# A nanobody against a Bacillota DNA-packaging protein

The starting design is a nanobody that rests all three of its binding loops, the CDRs, against a mostly helical surface of a DNA-packaging protein from Bacillota. Every structure and binding effect described here is predicted by computation, and none is measured.

Target: MGELITLEDAKSYLRDTPPEDDKFIKDLLIKAARSFCETKLKRPLLAEKMTDETRWDIPEEVIVAMYMLIAHWYENRGVLGRVEGEIAFSVNALIGPYKFHSFGGS

Starting nanobody: QVQLVETGGGLVQPGGSLRLSCTASGFTSDDALLTWYRQAPGKQRELVAVILYLNGFQNYTDSVRGRFTISRDNTKNMVYLQMNSLKPEDTAVYYCNVWGSGSWGQGTQVTVSS

This is the structural model for those sequences.
Amino acid sequence: MGELITLEDAKSYLRDTPPEDDKFIKDLLIKAARSFCETKLKRPLLAEKMTDETRWDIPEEVIVAMYMLIAHWYENRGVLGRVEGEIAFSVNALIGPYKFHSFGGS
Amino acid sequence: QVQLVETGGGLVQPGGSLRLSCTASGFTSDDALLTWYRQAPGKQRELVAVILYLNGFQNYTDSVRGRFTISRDNTKNMVYLQMNSLKPEDTAVYYCNVWGSGSWGQGTQVTVSS
Repeated sequence: MGELITLEDAKSYLRDTPPEDDKFIKDLLIKAARSFCETKLKRPLLAEKMTDETRWDIPEEVIVAMYMLIAHWYENRGVLGRVEGEIAFSVNALIGPYKFHSFGGS
Repeated sequence: QVQLVETGGGLVQPGGSLRLSCTASGFTSDDALLTWYRQAPGKQRELVAVILYLNGFQNYTDSVRGRFTISRDNTKNMVYLQMNSLKPEDTAVYYCNVWGSGSWGQGTQVTVSS
């Protein structure tokens, strides 16, 4: 419901996705990508879940990381050959600088 | 390489419950999606449930939502499927899988007799 990436955004990025994949992309891939990034960042990515203490401006790098995860999972849904772990390293490198620090900072 | 072993299947009456277990090893990625599929005789294998290895995010096909629960214990490389309120149409061989791996175990038979 307040997703940073809509179904149409994801379909545009993935290109030529058939309509029968819409529910899979919307209900699984987009949500899983957000959940993955929230866990790595320790920050909320749904505006409705932010409090005054957790509010932040979400960097474009986070959006890129979510697209990378969605594409990775979509392309591997029945495809030959996997390089497990590489996407996680790339996502961590991209969004790691934005990880929440709890040392009383602002 | 991914190795998968499913256990816990059996014969159960409608309305009953079963808990399936899967040992899933040979993967190391935080982005892994762990899954359960099922295949009834004469039908194609269908996705039942999925869980994200990293944090336990989960989703289900509509026909099992509210009745089945997927879970995992990453320290033991285990994936589980708790199946409640079982129906004859749930009768199938159940397979666990790591999304996109192409590796399959032998599966475990679940039979719900009316």

Residues are numbered sequentially along each chain, not by an antibody scheme, and all mutations are in the binder. In CDR1, D30 forms a salt bridge with the target's K40, while D31 hydrogen-bonds to the target's H72 and W73. CDR2 lies along the target helix bearing A32, S35 and F36. In CDR3, W99 sits against the target's F24, N76 and R77.

## CDR2 and CDR3

What does L52T do in CDR2? It brings a large predicted loss. Leucine lies against the target's F36 and W73, whereas threonine only grazes the target's A32. The shorter, more polar side chain probably cannot fill the space beside those rings.

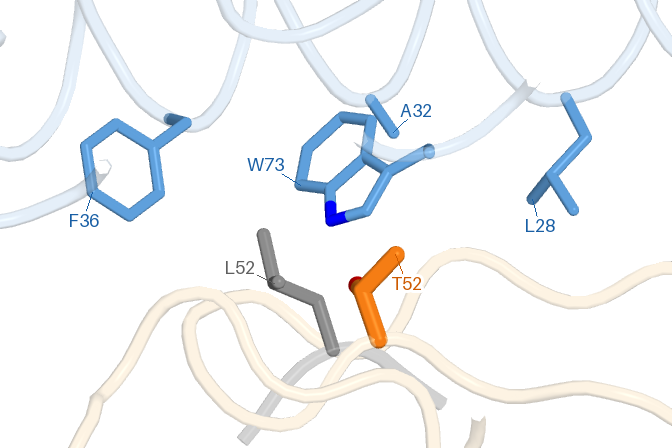
L52T near the target's L28, A32, F36 and W73, with the old side chain gray, the new one orange and target residues blue. In every panel, a dashed line is a polar contact in that particular model; the discussion ignores those that don't recur across predictions.

How does S101N fare in CDR3? It is predicted to improve binding and becomes the best design so far. Serine has no lasting contact, and asparagine just brushes the target's V79 and G81. The binder's W99 also gains the target's L28, but these small changes do not clearly explain the result.

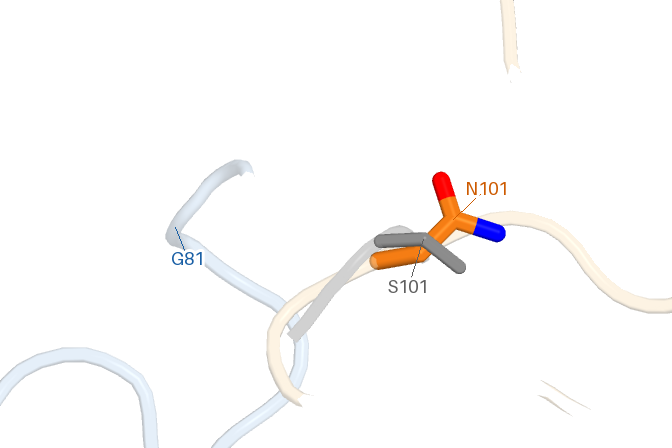
S101N beside the target's G81.

What about W99Y, in the same loop? The predicted effect is negative. Tyrosine still meets the target's F24, W73 and R77, but gives up packing on L28 and N76 and the hydrogen bonds to the W73 and N76 backbones. Its smaller reach may be the cost in this setting.

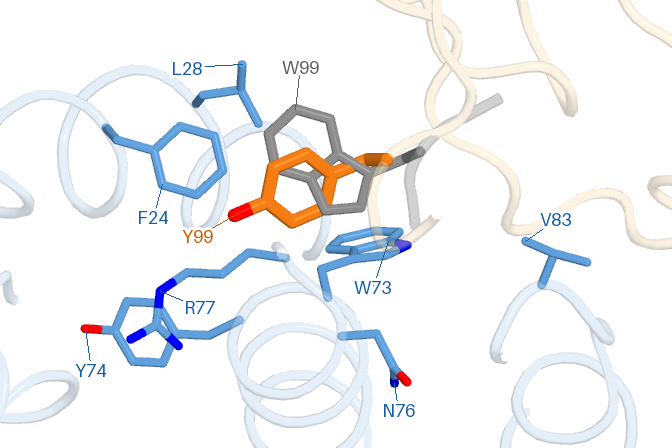
W99Y among the target's F24, L28, W73, N76 and R77.

## CDR1 and its neighboring loops

What follows from D30E in CDR1 with V98A and G100R in CDR3? The result is a predicted loss. The binder's E30 keeps the salt bridge to the target's K40 and adds a hydrogen bond to N92. However, the pose shifts, and the binder's D31 loses its bond to the target's H72. The new arginine reaches the target's Y74 but lies near R77, where like charges may repel. No single mutation can be blamed.

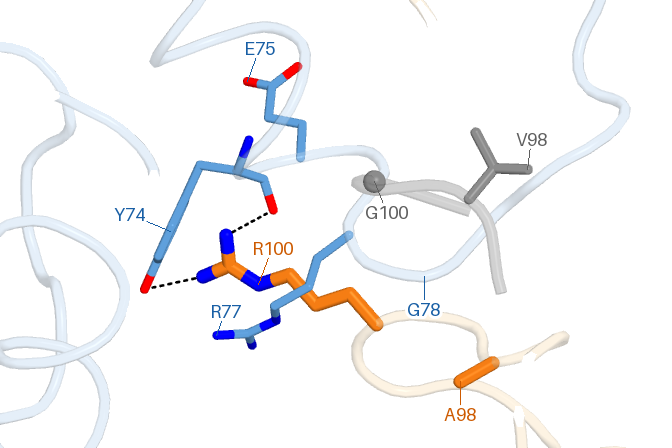
G100R and V98A near the target's Y74, E75, R77 and G78, with the old binder laid onto the new pose.

How do D31G, L52E, L54I and W99F act together across the loops? They are predicted to impair binding severely, and no reliable pose emerges. Glycine removes a hydrogen-bonding side chain, and glutamate puts a charge where leucine met the target's F36. Either could hurt, but their effects are not separated.

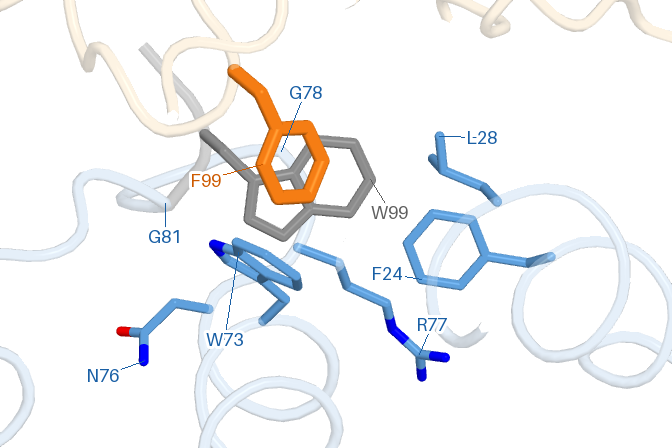
W99F with the target's F24, L28, W73, N76 and R77.

What happens with S29D in CDR1? Predicted binding weakens. Serine only skims the target's G85 and A88, while aspartate forms a salt bridge with R82 and a hydrogen bond to the G85 backbone. These contacts do not explain the loss, a reminder that an added salt bridge need not pay off.

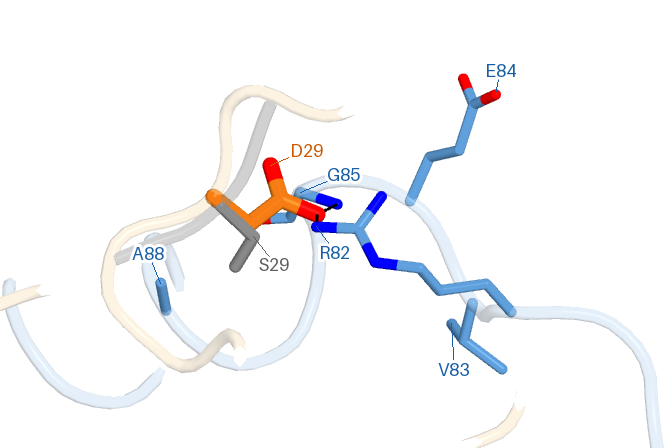
S29D near the target's R82, G85 and A88.

What comes of A32F, F57V and G100Q, one in each loop? The predicted loss is large, and the binder cannot be placed with confidence. Valine removes the ring that covered the target's K31, A32 and S35, while the other two mutations add bulk. Lost packing and crowding are both plausible causes.

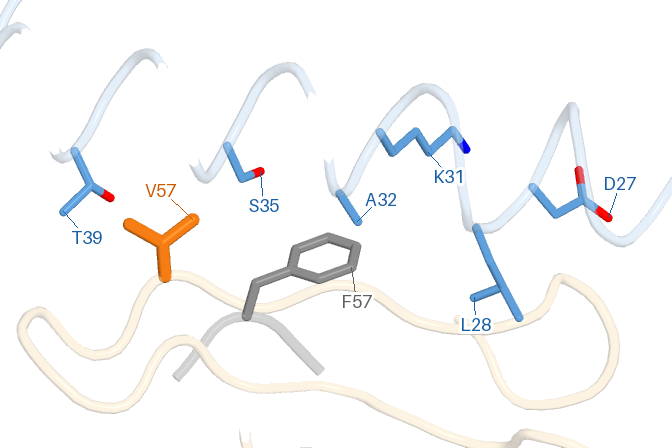
F57V beside the target's K31, A32 and S35.

How does the binder take L52V and N55D in CDR2 with G100A in CDR3? The predicted effect is strongly negative, with no dependable pose. Valine shortens the side chain facing the target's F36. Aspartate lacks the side-chain hydrogen-bond donor that asparagine offers near the target's S35 and T39, which may also contribute.

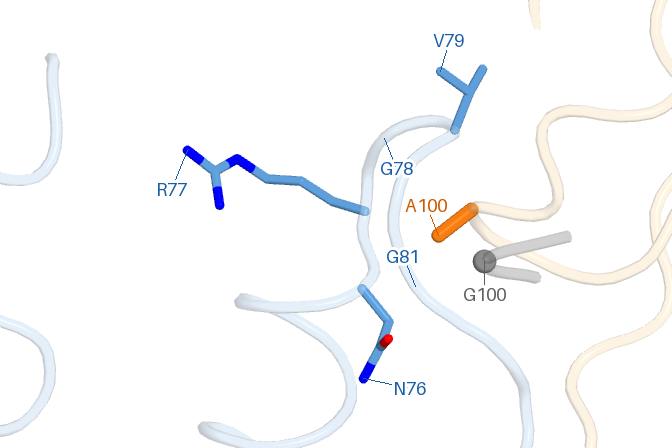
G100A near the target's N76, R77 and G81, with the variant laid onto the earlier design's pose.

What does G100E do on its own? It is predicted to impair binding. Glycine makes backbone hydrogen bonds to the target's N76 and G81, and glutamate trades them for contact with H72. The binder's W99 also loses the target's L28, suggesting that CDR3 sits less well.

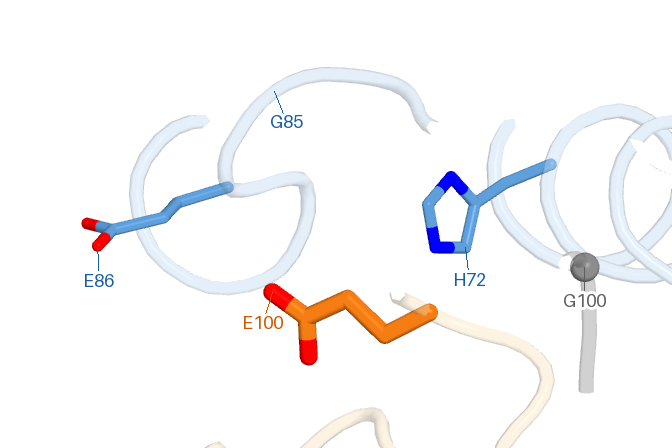
G100E near the target's H72, G85 and E86, with the old binder laid onto the new pose.

## Across the three loops

Where do D30F, L33I, N55D and G102L lead? They lead to a large predicted loss and an uncertain pose. Phenylalanine cannot form the salt bridge with the target's K40, and N55D again alters a hydrogen-bonding group beside the target's S35. The share of each mutation is unknown.

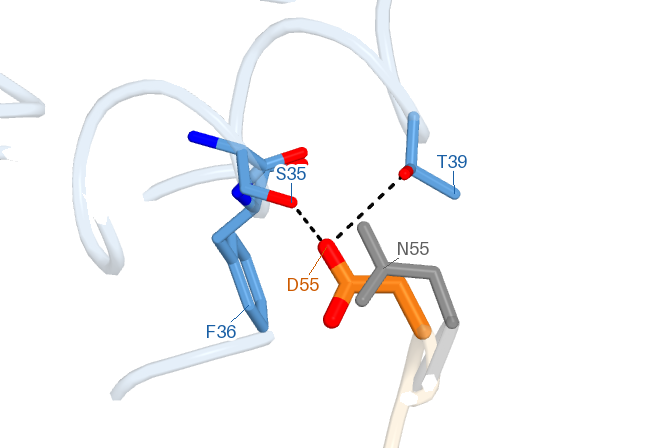
N55D beside the target's S35, F36 and T39.

And D31V, N55L, W99G and G102I? Predicted binding falls sharply, again without a trustworthy pose. Two polar side chains become hydrophobic, and the ring against the target's F24 and W73 disappears, so several anchors are probably lost at once.

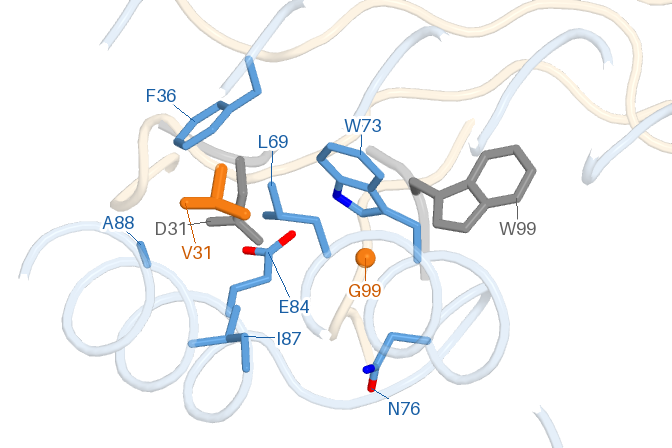
D31V and W99G with the target's F36, W73, N76, I87 and A88.

What is the effect of D30E, F57W and W99F? The trio gives a predicted gain and is carried forward. The binder's E30 holds the target's K40 and also bonds to N92. Its W57 extends across the target helix to L28, which position 99 gives up, while F99 still meets the target's F24, W73 and R77. Broader coverage by CDR2 may offset the smaller CDR3 ring, though none of the three is tested alone.

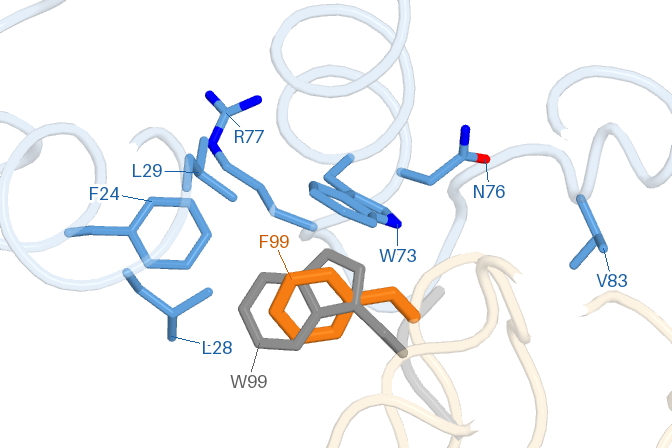
W99F among the target's F24, L28, W73 and R77.

How does T28I in CDR1 combine with V98A, G100R and G102D in CDR3? The predicted effect is positive, making this the best design so far. The pose shifts, bringing the binder's V2, L4 and A98 onto the target's L80 and breaking the salt bridge from the binder's D62 to the target's K23. The binder's R100 lies against the target's F24 and Y74 and bonds to the Y74 backbone, while its D102 pairs with the target's R77. The new isoleucine makes no lasting contact.

V98A and G100R were part of an earlier predicted loss, so context seems to matter. The new acid may ease repulsion between the two arginines, but other residues differ too.

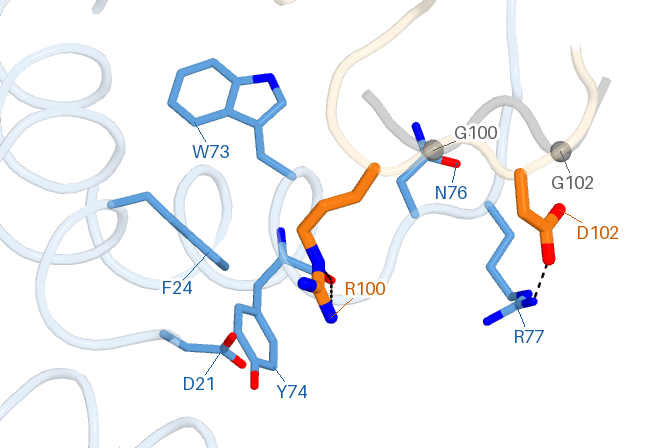
G100R and G102D near the target's F24, Y74 and R77, with the old binder laid onto the new pose.

What happens when L33F joins F99Q, N101S and D102Y? A large predicted loss follows. The binder's F33 adds contact with the target's L28, but Q99 leaves the target's F24, L29 and W73 for N76, and Y102 cannot keep the salt bridge to R77. As the pose shifts, the binder's V2 and L4 come off the target's L80. Together, these losses probably outweigh the additions.

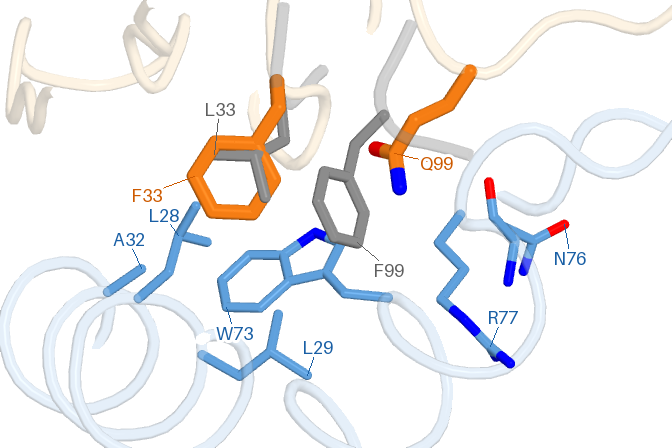
F99Q and L33F near the target's L28, L29, W73, N76 and R77, with the old binder laid onto the new pose.

## Along CDR1

What does reversing a charge with E30K do? It is predicted to impair binding. Lysine loses the salt bridge to the target's K40 and the hydrogen bond to N92, and hardly reaches F36. This single change suggests that an acid suits the spot opposite K40.

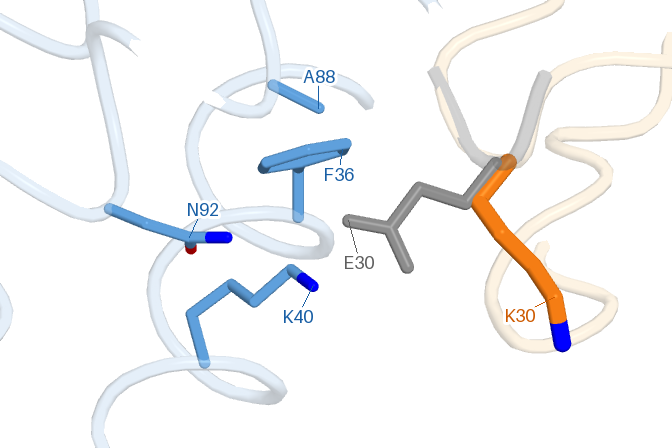
E30K with the target's F36, K40, A88 and N92.

How about A32V? Predicted binding is essentially unchanged, and alanine stays. Both side chains make only glancing contact with the target's loop around L80, so the extra bulk seems to find little to grip.

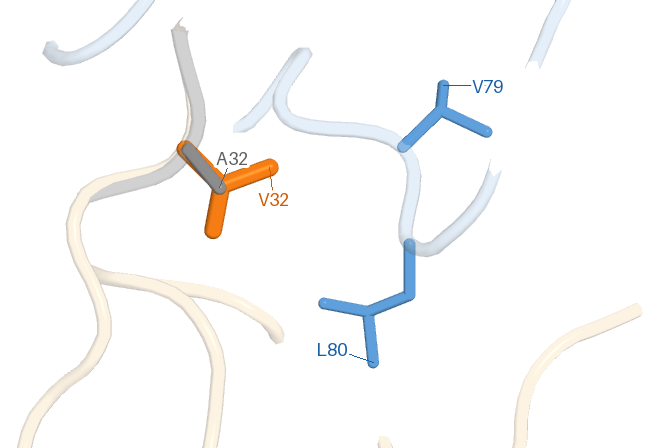
A32V beside the target's V79 and L80.

What results from S29G, D31L, L54I and R100Y? The predicted effect is strongly negative. The binder's L31 touches more of the target but loses the hydrogen bond to H72. Its I54 keeps the target's F36 while losing T39 and K40, and its Y100 leaves the target's F24 and Y74 for V79. Extra hydrophobic contact apparently cannot make up for these combined losses.

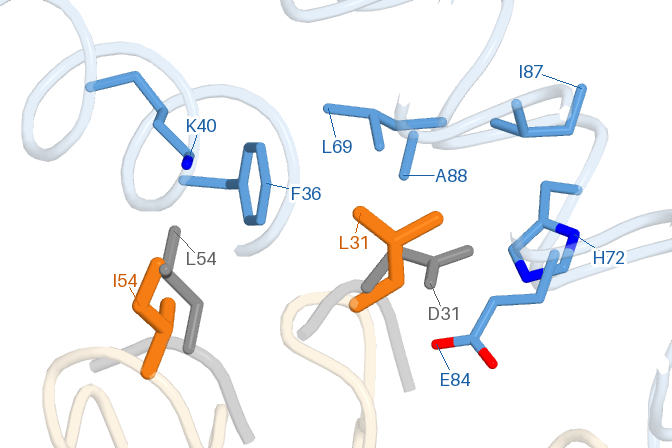
D31L and L54I with the target's F36, K40, L69, H72, I87 and A88.

What does L34E do at the end of CDR1? It brings a large predicted loss. Leucine rests on the target's L80, whereas glutamate finds no steady partner. The pose shifts, the binder's F99 loses the target's L29, and its R100 loses F24 and the bond to Y74. A charge here probably disrupts the hydrophobic patch that helps position CDR3.

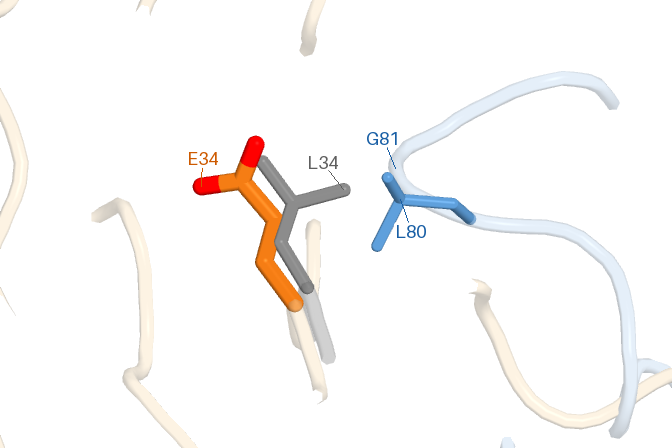
L34E near the target's L80 and G81.

## The whole interface

The best design overall carries T28I, D30E, F57W, V98A, W99F, G100R, S101N and G102D. It is predicted to bind far better than the start, with a confidently modelled interface.

Final nanobody: QVQLVETGGGLVQPGGSLRLSCTASGFISEDALLTWYRQAPGKQRELVAVILYLNGWQNYTDSVRGRFTISRDNTKNMVYLQMNSLKPEDTAVYYCNAFRNDSWGQGTQVTVSS

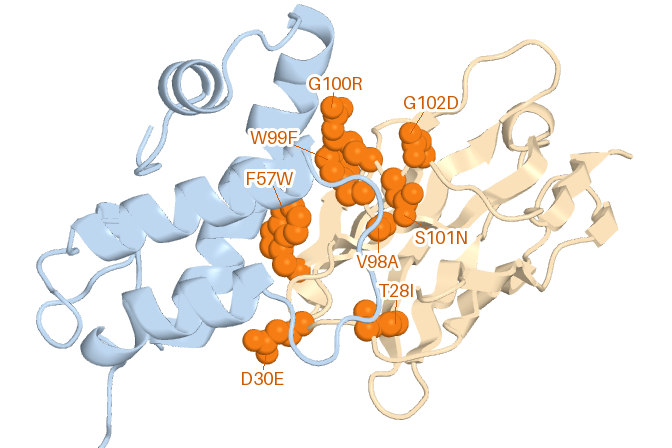
The final complex, with the target pale blue, the binder pale orange and side chains that differ from the start shown as orange spheres.

The predictions favor hydrophobic cover for the target's F24, L28, F36 and W73, supplied by leucines at binder positions 52 and 54 and aromatic rings at 57 and 99. The target's L80 also draws nonpolar partners, including the binder's L34.

Around this core, they favor an acid at binder position 30 facing the target's K40. The best design also keeps D31 bonded to the target's H72 and N55 bonded to the target's S35 and T39, and it pairs R100 with the target's Y74 and D102 with the target's R77. Support for those four binder residues comes mainly from combined mutations.

The predictions argue against threonine at binder position 52, lysine at 30, aspartate at 29, and glutamate at 34 or 100. They favor new contacts that leave the hydrophobic core and its polar anchors in place.